An arginine on a target helix, with a glutamate one turn away and a patch of isoleucines nearby, marked a site that mixed charge with exposed hydrophobic surface. The target was a GreA-family transcription elongation factor from Oxalobacteraceae, possibly a single domain of it, and the binder was a 68-residue helical miniprotein.

Target sequence: MKNERYLTQNDAATLSRIAEHLLRMGEVEINAGEQLIDIISTSIILPVDVQRKGYVTLYSTVSYSPVDTEEVRKLTIVCPQDANPQLALISALTPIGLALIGRKALTTVEVALPSKRVEKLKILDVTPLDSTMGELALS

Starting binder: QNEEEIFTIFILRFLDFLQENRDKLSPEDRKKLFRFFLEKVSPSVKESELARLFKSIRREINEIAAKQ

Predicted complex (target, then binder):
């Protein structure tokens, strides 16, 4: 099974801070918080010097396709505070964000749909953060 | 700022610790230990309290491994 998740150290720390905040607010028992704790605690943490090409990271842009279609969809996974669905900026705490985070390109993942159905998606390509943030390190 | 850096350091140390011990721990054990760590690693936790937390968790992991 190709179900392993791989997190960068920065993503692991950021997601852990979100999980800690949810615990403080008593919201971990919400399905998203429970899944986040499970994901972080069972993921493989990538060494600092490993290039993250091909892994779904926070602020990466993911191209994917439902396995039974030829439709290609695109979204960018972000922290909840930066979510903007009209710009395809999707919170890591949504069902699709939780399903994709840490997954590797060319693997199939399952996402719970609002209709209680499960959709299988194949990750086609992952574009890392370099083009969306530009001058991140200057400030 | 120091609090965020300290939190990051402690989290990454703990996650490295879980990964080093993944052969001894079920996924459920890792989840429970991580939740317990997060409950204790609040912004107000002092380094001495955190050190005791790591020591107690290391003891529990060793106990789990000894029973396998």
């Amino acid at each position: 099974m190709k179900n392993e998740r791989y997190l960068t150290q920065n993503d692991a720390a950021t997601l852990s801070r979100i999980a800690e905040h949810l615990l403080r607010m008593g919201e971990v028992e919400i399905n998203a918080g429970e899944q986040l704790i499970d994901i972080i605690s069972t993921s493989i943490i990538l060494p600092v010097d490993v290039q993250r090409k091909g892994y779904v990271t926070l602020y990466s842009t993911v191209s994917y396709s439902p396995v039974d279609t030829e439709e290609v969809r695109k979204l960018t996974i972000v922290c909840p505070q930066d979510a903007n669905p009209q710009l395809a900026l999707i919170s890591a705490l949504t069902p699709i964000g939780l399903a994709l985070i840490g997954r590797k390109a060319l693997t199939t993942v399952e996402v719970a749909l609002p209709s209680k159905r499960v959709e299988k998606l194949k990750i086609l390509d992952v574009t890392p953060l370099d083009s969306t943030m530009g001058e991140l390190a200057l400030s | 700022q120091n609090e965020e850096e300290i939190f990051t350091i402690f989290i990454l140390r703990f996650l490295d610790f879980l990964q080093e011990n993944r052969d001894k721990l079920s996924p459920e054990d890792r989840k429970k230990l991580f939740r317990f760590f997060l409950e204790k690693v609040s912004p107000s936790v002092k380094e001495s309290e955190l050190a005791r937390l790591f020591k107690s968790i290391r003891r529990e992991i060793n106990e789990i491994a000894a029973k396998q």

All structures and binding outcomes here came from computational prediction, and none was measured.

The binder's first helix ran along target Gln9, Ala13, Ser16 and Arg17 and reached Ile40 and Ile45. Its second helix covered target Leu23 and the stretch from Glu34 to Ser41. Each candidate changed the binder and was compared with the baseline, the best design up to that point.

## Candidate 1

The changes were threonine 8 to lysine, leucine 15 to tryptophan, arginine 22 to serine and lysine 31 to tyrosine. Thr8 had hydrogen-bonded to target Arg17, Leu15 lay against target Ile40 and Ile45, Arg22 grazed the target loop, and Lys31 paired with target Glu34. This was a far poorer predicted binder, with no reliable placement. Lysine may have repelled target Arg17, or tryptophan crowded the isoleucines.

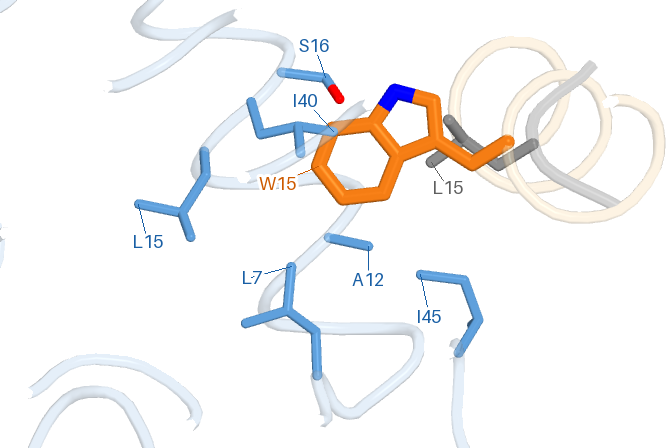
Leucine 15 to tryptophan, overlaid on the earlier pose near target Ile40 and Ile45, with the old side chain gray, the new orange and the target blue. Each close-up shows one of several predicted models, with close polar atoms joined by dashes; only those that persist from model to model count as bonds in the text.

## Candidate 2

Proline 43 to glycine altered a loop residue with no stable target contact. Predicted binding was about the same. The glycine brushed target Glu20 and binder Ser42 hydrogen-bonded to it, but added flexibility may have offset any gain.

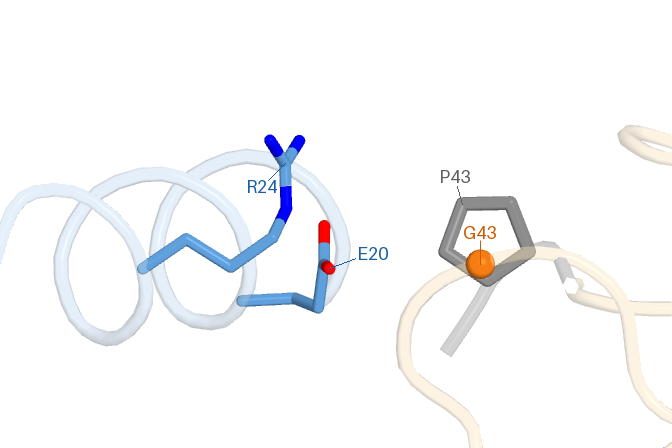
Proline 43 to glycine near target Glu20 and Arg24.

## Candidate 3

Isoleucine 11 to arginine and leucine 15 to alanine replaced residues resting on target Ser16, Ile40 and Ile45. Valine 41 to threonine and proline 43 to alanine involved little contact. A much poorer predicted binder resulted. Arg11 formed a salt bridge with target Glu20, but Ala15 scarcely reached target Ile40, and binder Phe7 and Gln19 lost their contacts. One ion pair probably could not repay the lost packing.

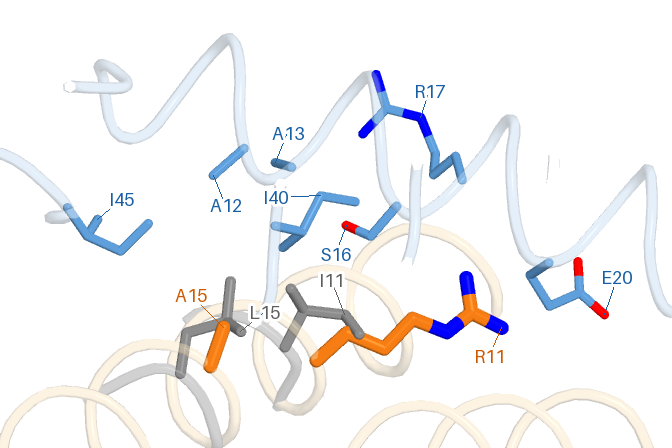
Isoleucine 11 to arginine and leucine 15 to alanine near target Glu20 and Ile40.

## Candidate 4

This candidate combined glutamate 4 to aspartate, threonine 8 to serine, leucine 15 to methionine and glutamate 39 to arginine. Thr8 and Leu15 held their original contacts, while the glutamates only skimmed the target. It was a comparable predicted binder. Ser8 kept the hydrogen bond to target Arg17 and Met15 covered both isoleucines, so the essential chemistry seemingly survived.

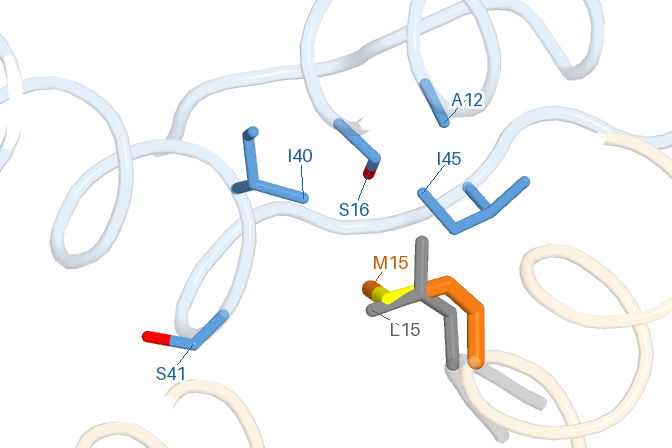
Leucine 15 to methionine beside target Ile40 and Ile45.

## Candidate 5

Phenylalanine 34 to alanine came with arginine 35 to asparagine, glutamate 39 to aspartate and serine 42 to phenylalanine. Phe34 had covered target Ile37, Ile40 and Ser41, Arg35 paired with target Glu34, and the others grazed target Arg24. The candidate was a far poorer predicted binder and lacked a dependable pose. Losing both a broad hydrophobic contact and a salt bridge was the likely cause.

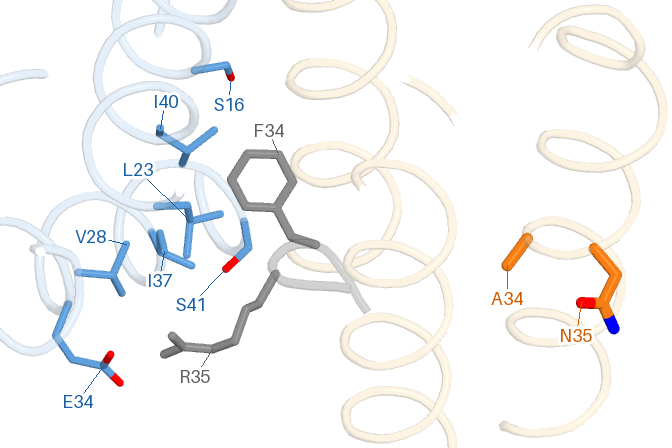
Phenylalanine 34 to alanine and arginine 35 to asparagine, overlaid near target Glu34 and Ile37.

## Candidate 6

Here the changes were leucine 15 to phenylalanine, glutamine 19 to serine, arginine 22 to glutamate and arginine 35 to glutamate. Leu15 had covered the isoleucines, Gln19 bonded to the target Ile45 backbone, Arg22 skimmed the loop, and Arg35 paired with target Glu34. They gave a poorer predicted binder. Phe15 still packed, but the hydrogen bond and salt bridge vanished, and extra negative charge probably suited this acidic surface badly.

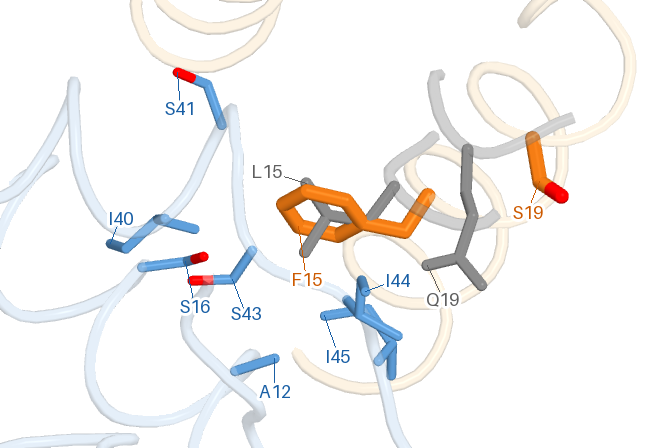
Leucine 15 to phenylalanine and glutamine 19 to serine near target Ile40 and Ile45.

## Candidate 7

Phenylalanine 34 to isoleucine and leucine 38 to glutamate replaced residues spanning target Leu23, Ile37 and Ile40. Serine 42 to aspartate and proline 43 to glutamate lay in the largely unengaged loop. This proved a much poorer predicted binder, and its position was uncertain. Burying a carboxylate against hydrophobic side chains was plausibly costly.

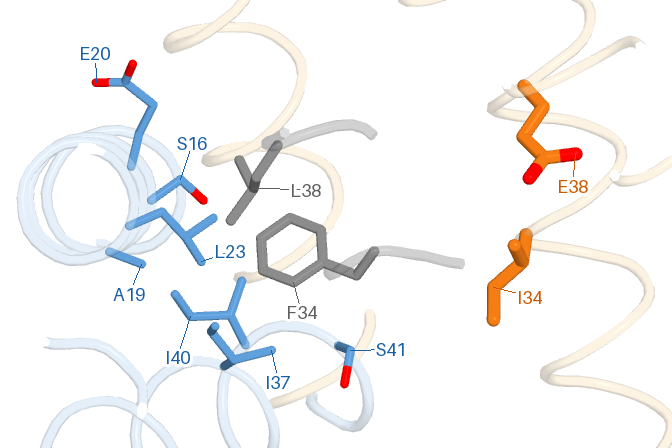
Leucine 38 to glutamate and phenylalanine 34 to isoleucine, overlaid near target Leu23 and Ile37.

## Candidate 8

Isoleucine 11 to valine, leucine 18 to threonine, arginine 22 to leucine and phenylalanine 34 to isoleucine came together. Only Ile11, on target Ser16, and Phe34, across target Ile37, Ile40 and Ser41, had made firm contacts. The result was a far poorer predicted binder. Val11 kept its contact, but Ile34 missed target Ile37, suggesting that the ring's reach mattered.

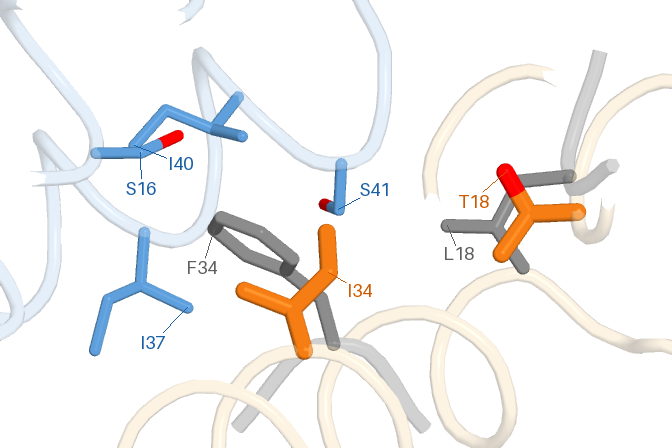
Phenylalanine 34 to isoleucine and leucine 18 to threonine near target Ile37 and Ser41.

## Candidate 9

Phenylalanine 17 to valine changed a first-helix residue with no lasting target contact. It was a better predicted binder and became the baseline. Valine made no contact either, so any explanation was indirect, perhaps a resettling of the binder's helices.

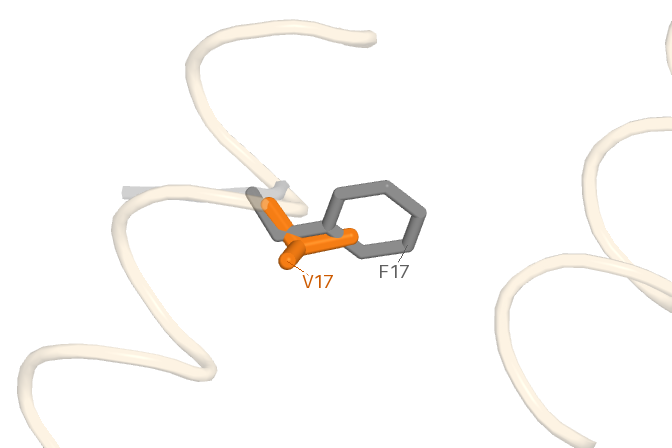
Phenylalanine 17 to valine, with no target residue close enough to draw.

## Candidate 10

The changes were phenylalanine 7 to tryptophan, threonine 8 to valine, arginine 30 to asparagine and leucine 38 to lysine. The old residues had touched target Ser16, Arg17 and Glu20, then Ala13, the Ser41 backbone and Leu23, respectively. A far poorer predicted binder emerged, without a trustworthy pose. Charge at position 38 was again a suspect, as was the larger ring.

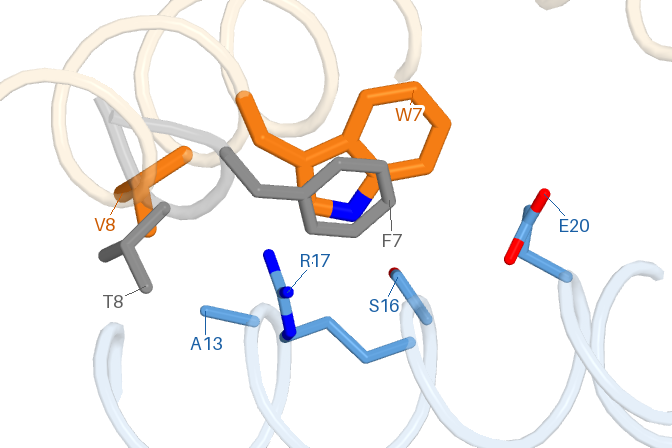
Phenylalanine 7 to tryptophan and threonine 8 to valine near target Ala13 and Arg17.

## Candidate 11

Leucine 18 to alanine, lysine 31 to phenylalanine, arginine 35 to isoleucine and leucine 38 to alanine replaced residues touching target Ser41, Ile37 and Asp38, Glu34, and Leu23, respectively. This was a much poorer predicted binder that could not be placed with confidence. The alanines probably left gaps, and isoleucine could not form a salt bridge.

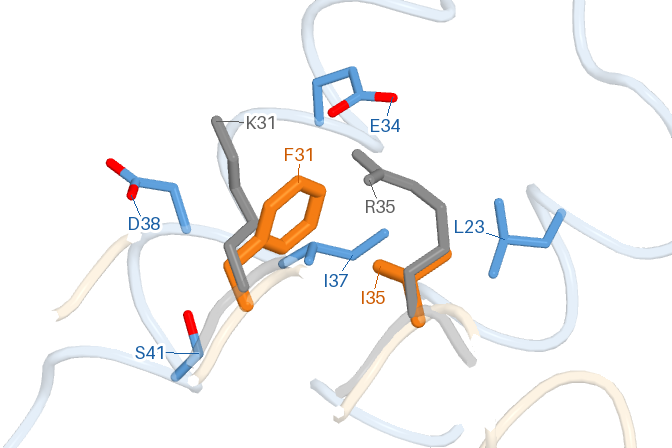
Lysine 31 to phenylalanine and arginine 35 to isoleucine, overlaid near target Glu34 and Asp38.

## Candidate 12

Glutamate 4 to arginine reversed a charge resting on target Arg17. The predicted binder was neither better nor poorer. Arg4 still packed there despite the like charges, perhaps because this edge was open to water.

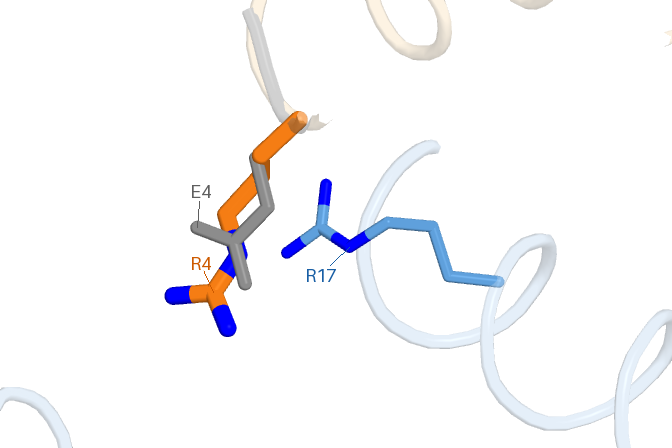
Glutamate 4 to arginine beside target Arg17.

## Candidate 13

Leucine 12 to phenylalanine, arginine 22 to phenylalanine and arginine 30 to phenylalanine accompanied arginine 35 to lysine. Leu12 had touched target Gln9, and Arg35 target Glu34. Arg22 now paired with target Glu4 and bonded to the Thr42 and Ser43 backbone, while Arg30 bonded to that of target Ser41. The set made a far poorer predicted binder with no settled pose, possibly because phenyl rings could not replace those polar bonds.

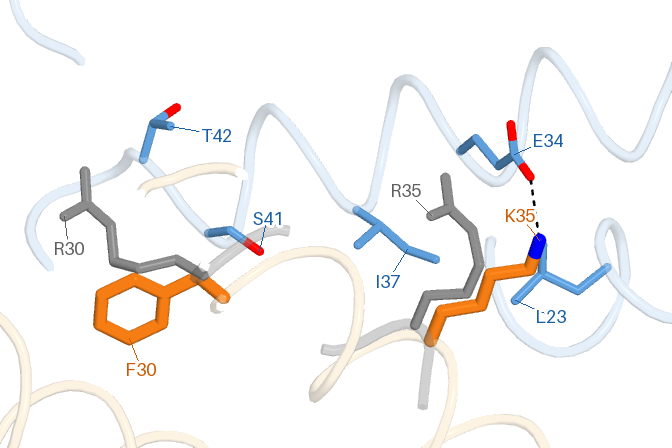
Arginine 35 to lysine and arginine 30 to phenylalanine near target Glu34 and Ser41.

## Candidate 14

Isoleucine 61 to valine trimmed a third-helix residue clear of the target. It yielded a poorer predicted binder. Binder Glu4 lost touch with target Arg17, but the contacts offered no clear explanation.

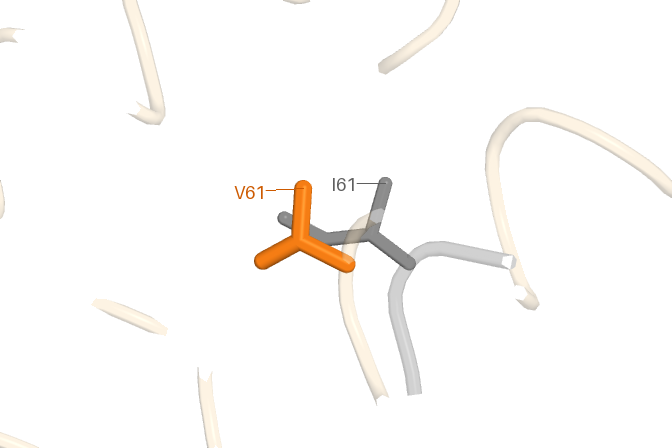
Isoleucine 61 to valine, with no target residue within drawing range.

## Candidate 15

The changes were threonine 8 to aspartate, isoleucine 9 to arginine, proline 27 to arginine and arginine 30 to methionine. Thr8 had rested on target Ala13, Ile9 made no steady contact, Pro27 grazed target Thr42, and Arg30 bonded to the target Ser41 backbone. This was a better predicted binder, and all four changes entered the baseline. Asp8 formed a salt bridge with target Arg17, Arg27 hydrogen-bonded to target Thr42, and Met30 packed on target Ser41 and Thr42. Any of these could have helped.

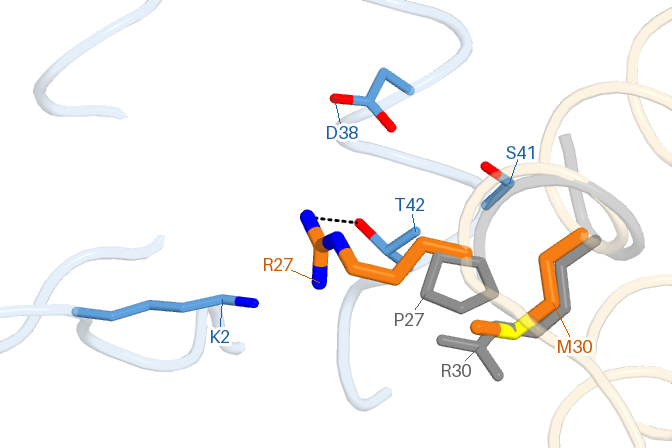
Arginine 30 to methionine and proline 27 to arginine near target Ser41 and Thr42.

## Candidate 16

Lysine 31 to phenylalanine replaced a residue lying on target Asp38. The candidate was a similar predicted binder. The ring also reached target Glu34 and Ile37, but the binder's hydrogen bond to target Thr42 disappeared, in what was apparently an even trade.

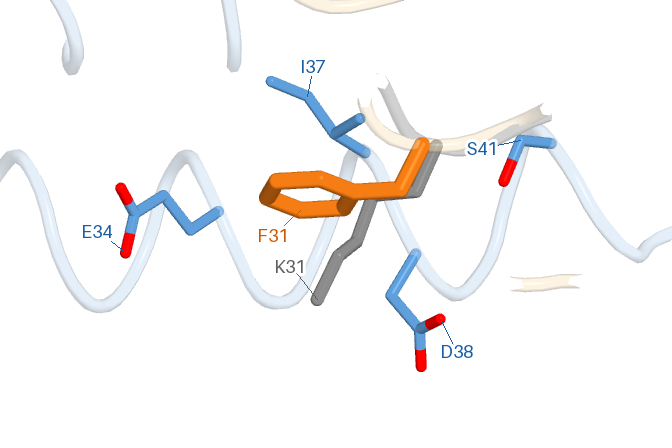
Lysine 31 to phenylalanine beside target Glu34, Ile37 and Asp38.

## Candidate 17

Leucine 12 to threonine, leucine 18 to histidine, arginine 22 to tyrosine and phenylalanine 34 to tyrosine altered contacts with target Gln9, Ser41, Glu4 and the loop, and the isoleucine patch, respectively. Out came a far poorer predicted binder with no credible pose. A buried hydroxyl at position 34 or the loss of Arg22's bonds could have been responsible.

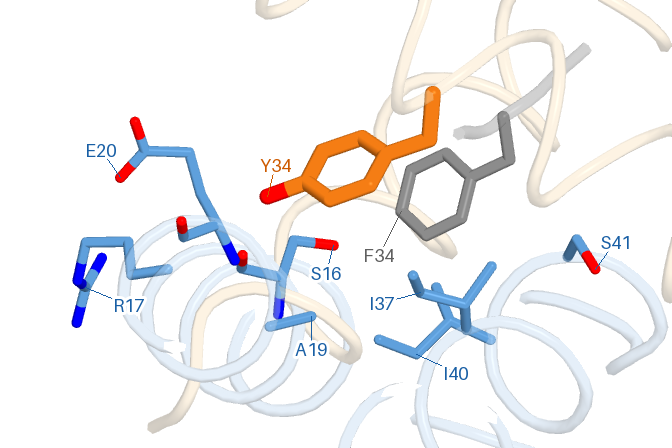
Phenylalanine 34 to tyrosine, overlaid near target Ile37 and Ile40.

## Candidate 18

Isoleucine 11 to valine and methionine 30 to lysine changed residues on target Ser16, Ser41 and Thr42. Asparagine 2 to arginine and lysine 55 to glutamine lay off the interface. Predicted binding held level. Val11 and Lys30 kept the packing, suggesting that aliphatic contact sufficed, although two hydrogen bonds to target Thr42 were lost.

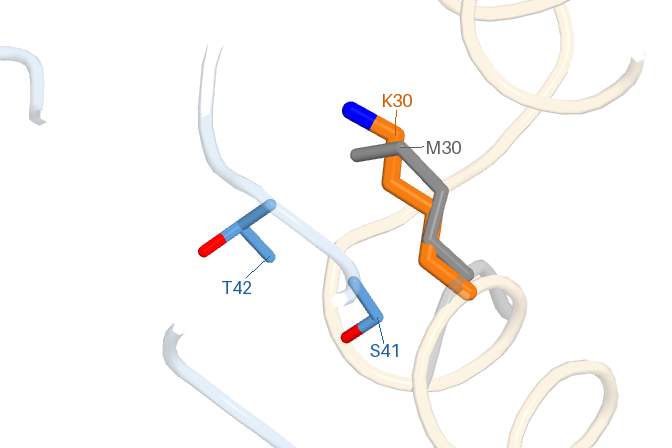
Methionine 30 to lysine beside target Ser41 and Thr42.

## Candidate 19

Phenylalanine 7 to glutamate, aspartate 8 to valine, arginine 35 to tyrosine and leucine 38 to threonine came together. Phe7 and Asp8 had engaged target Arg17, Arg35 target Glu34, and Leu38 target Leu23 and Ile37. This was a much poorer predicted binder. The pose shifted, bringing Tyr35 onto target Leu23 and Thr38 onto target Glu20, probably because both helices had lost anchors.

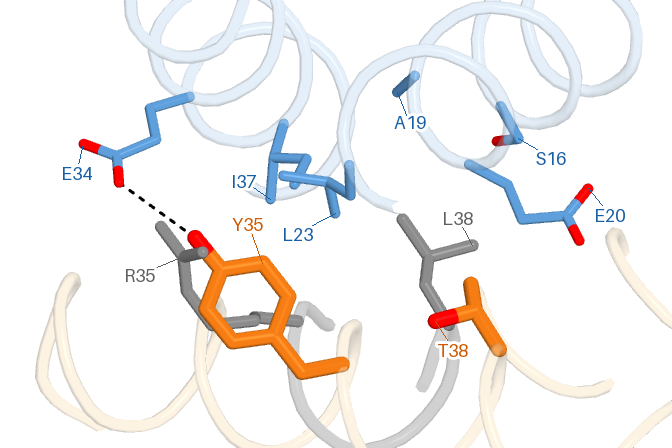
Leucine 38 to threonine and arginine 35 to tyrosine near target Glu20 and Leu23.

## What the predictions favored

The best design was candidate 15, which also carried Val17 from candidate 9. It was a better predicted binder than the start, with a confidently modelled interface.

Final binder: QNEEEIFDRFILRFLDVLQENRDKLSREDMKKLFRFFLEKVSPSVKESELARLFKSIRREINEIAAKQ

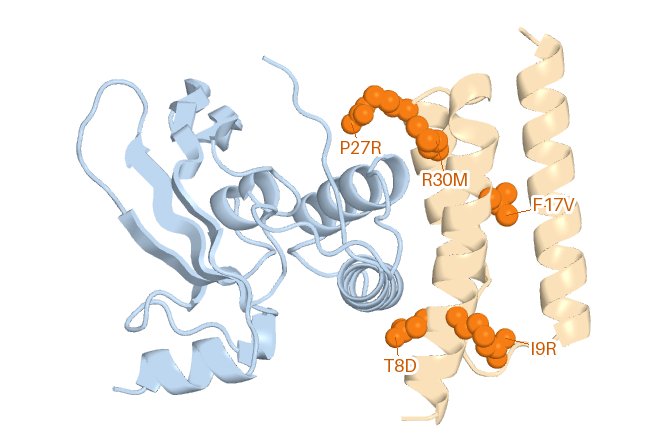
The final complex, with the target pale blue, the binder pale orange and the changed side chains as orange spheres.

The predictions favored a hydrophobic center, with binder Phe34 and Leu38 over target Leu23, Ile37 and Ile40, leucine or methionine at position 15 against target Ile40 and Ile45, and Phe7 and isoleucine or valine at 11 along target Ser16. Around it they favored matched polar partners: binder Asp8 for target Arg17, Arg35 for target Glu34, and Gln19, Arg22 and Arg27 for the target's Thr42 to Ile45 stretch. Binder positions 4, 30 and 31 tolerated different side chains.

They disfavored shrinking the central side chains, making them polar or charged, and removing Arg22 or Arg35, although those changes always came in groups and individual blame remained an inference. Residues away from the target mattered too, since single changes at binder positions 17 and 61 moved predicted binding in opposite directions.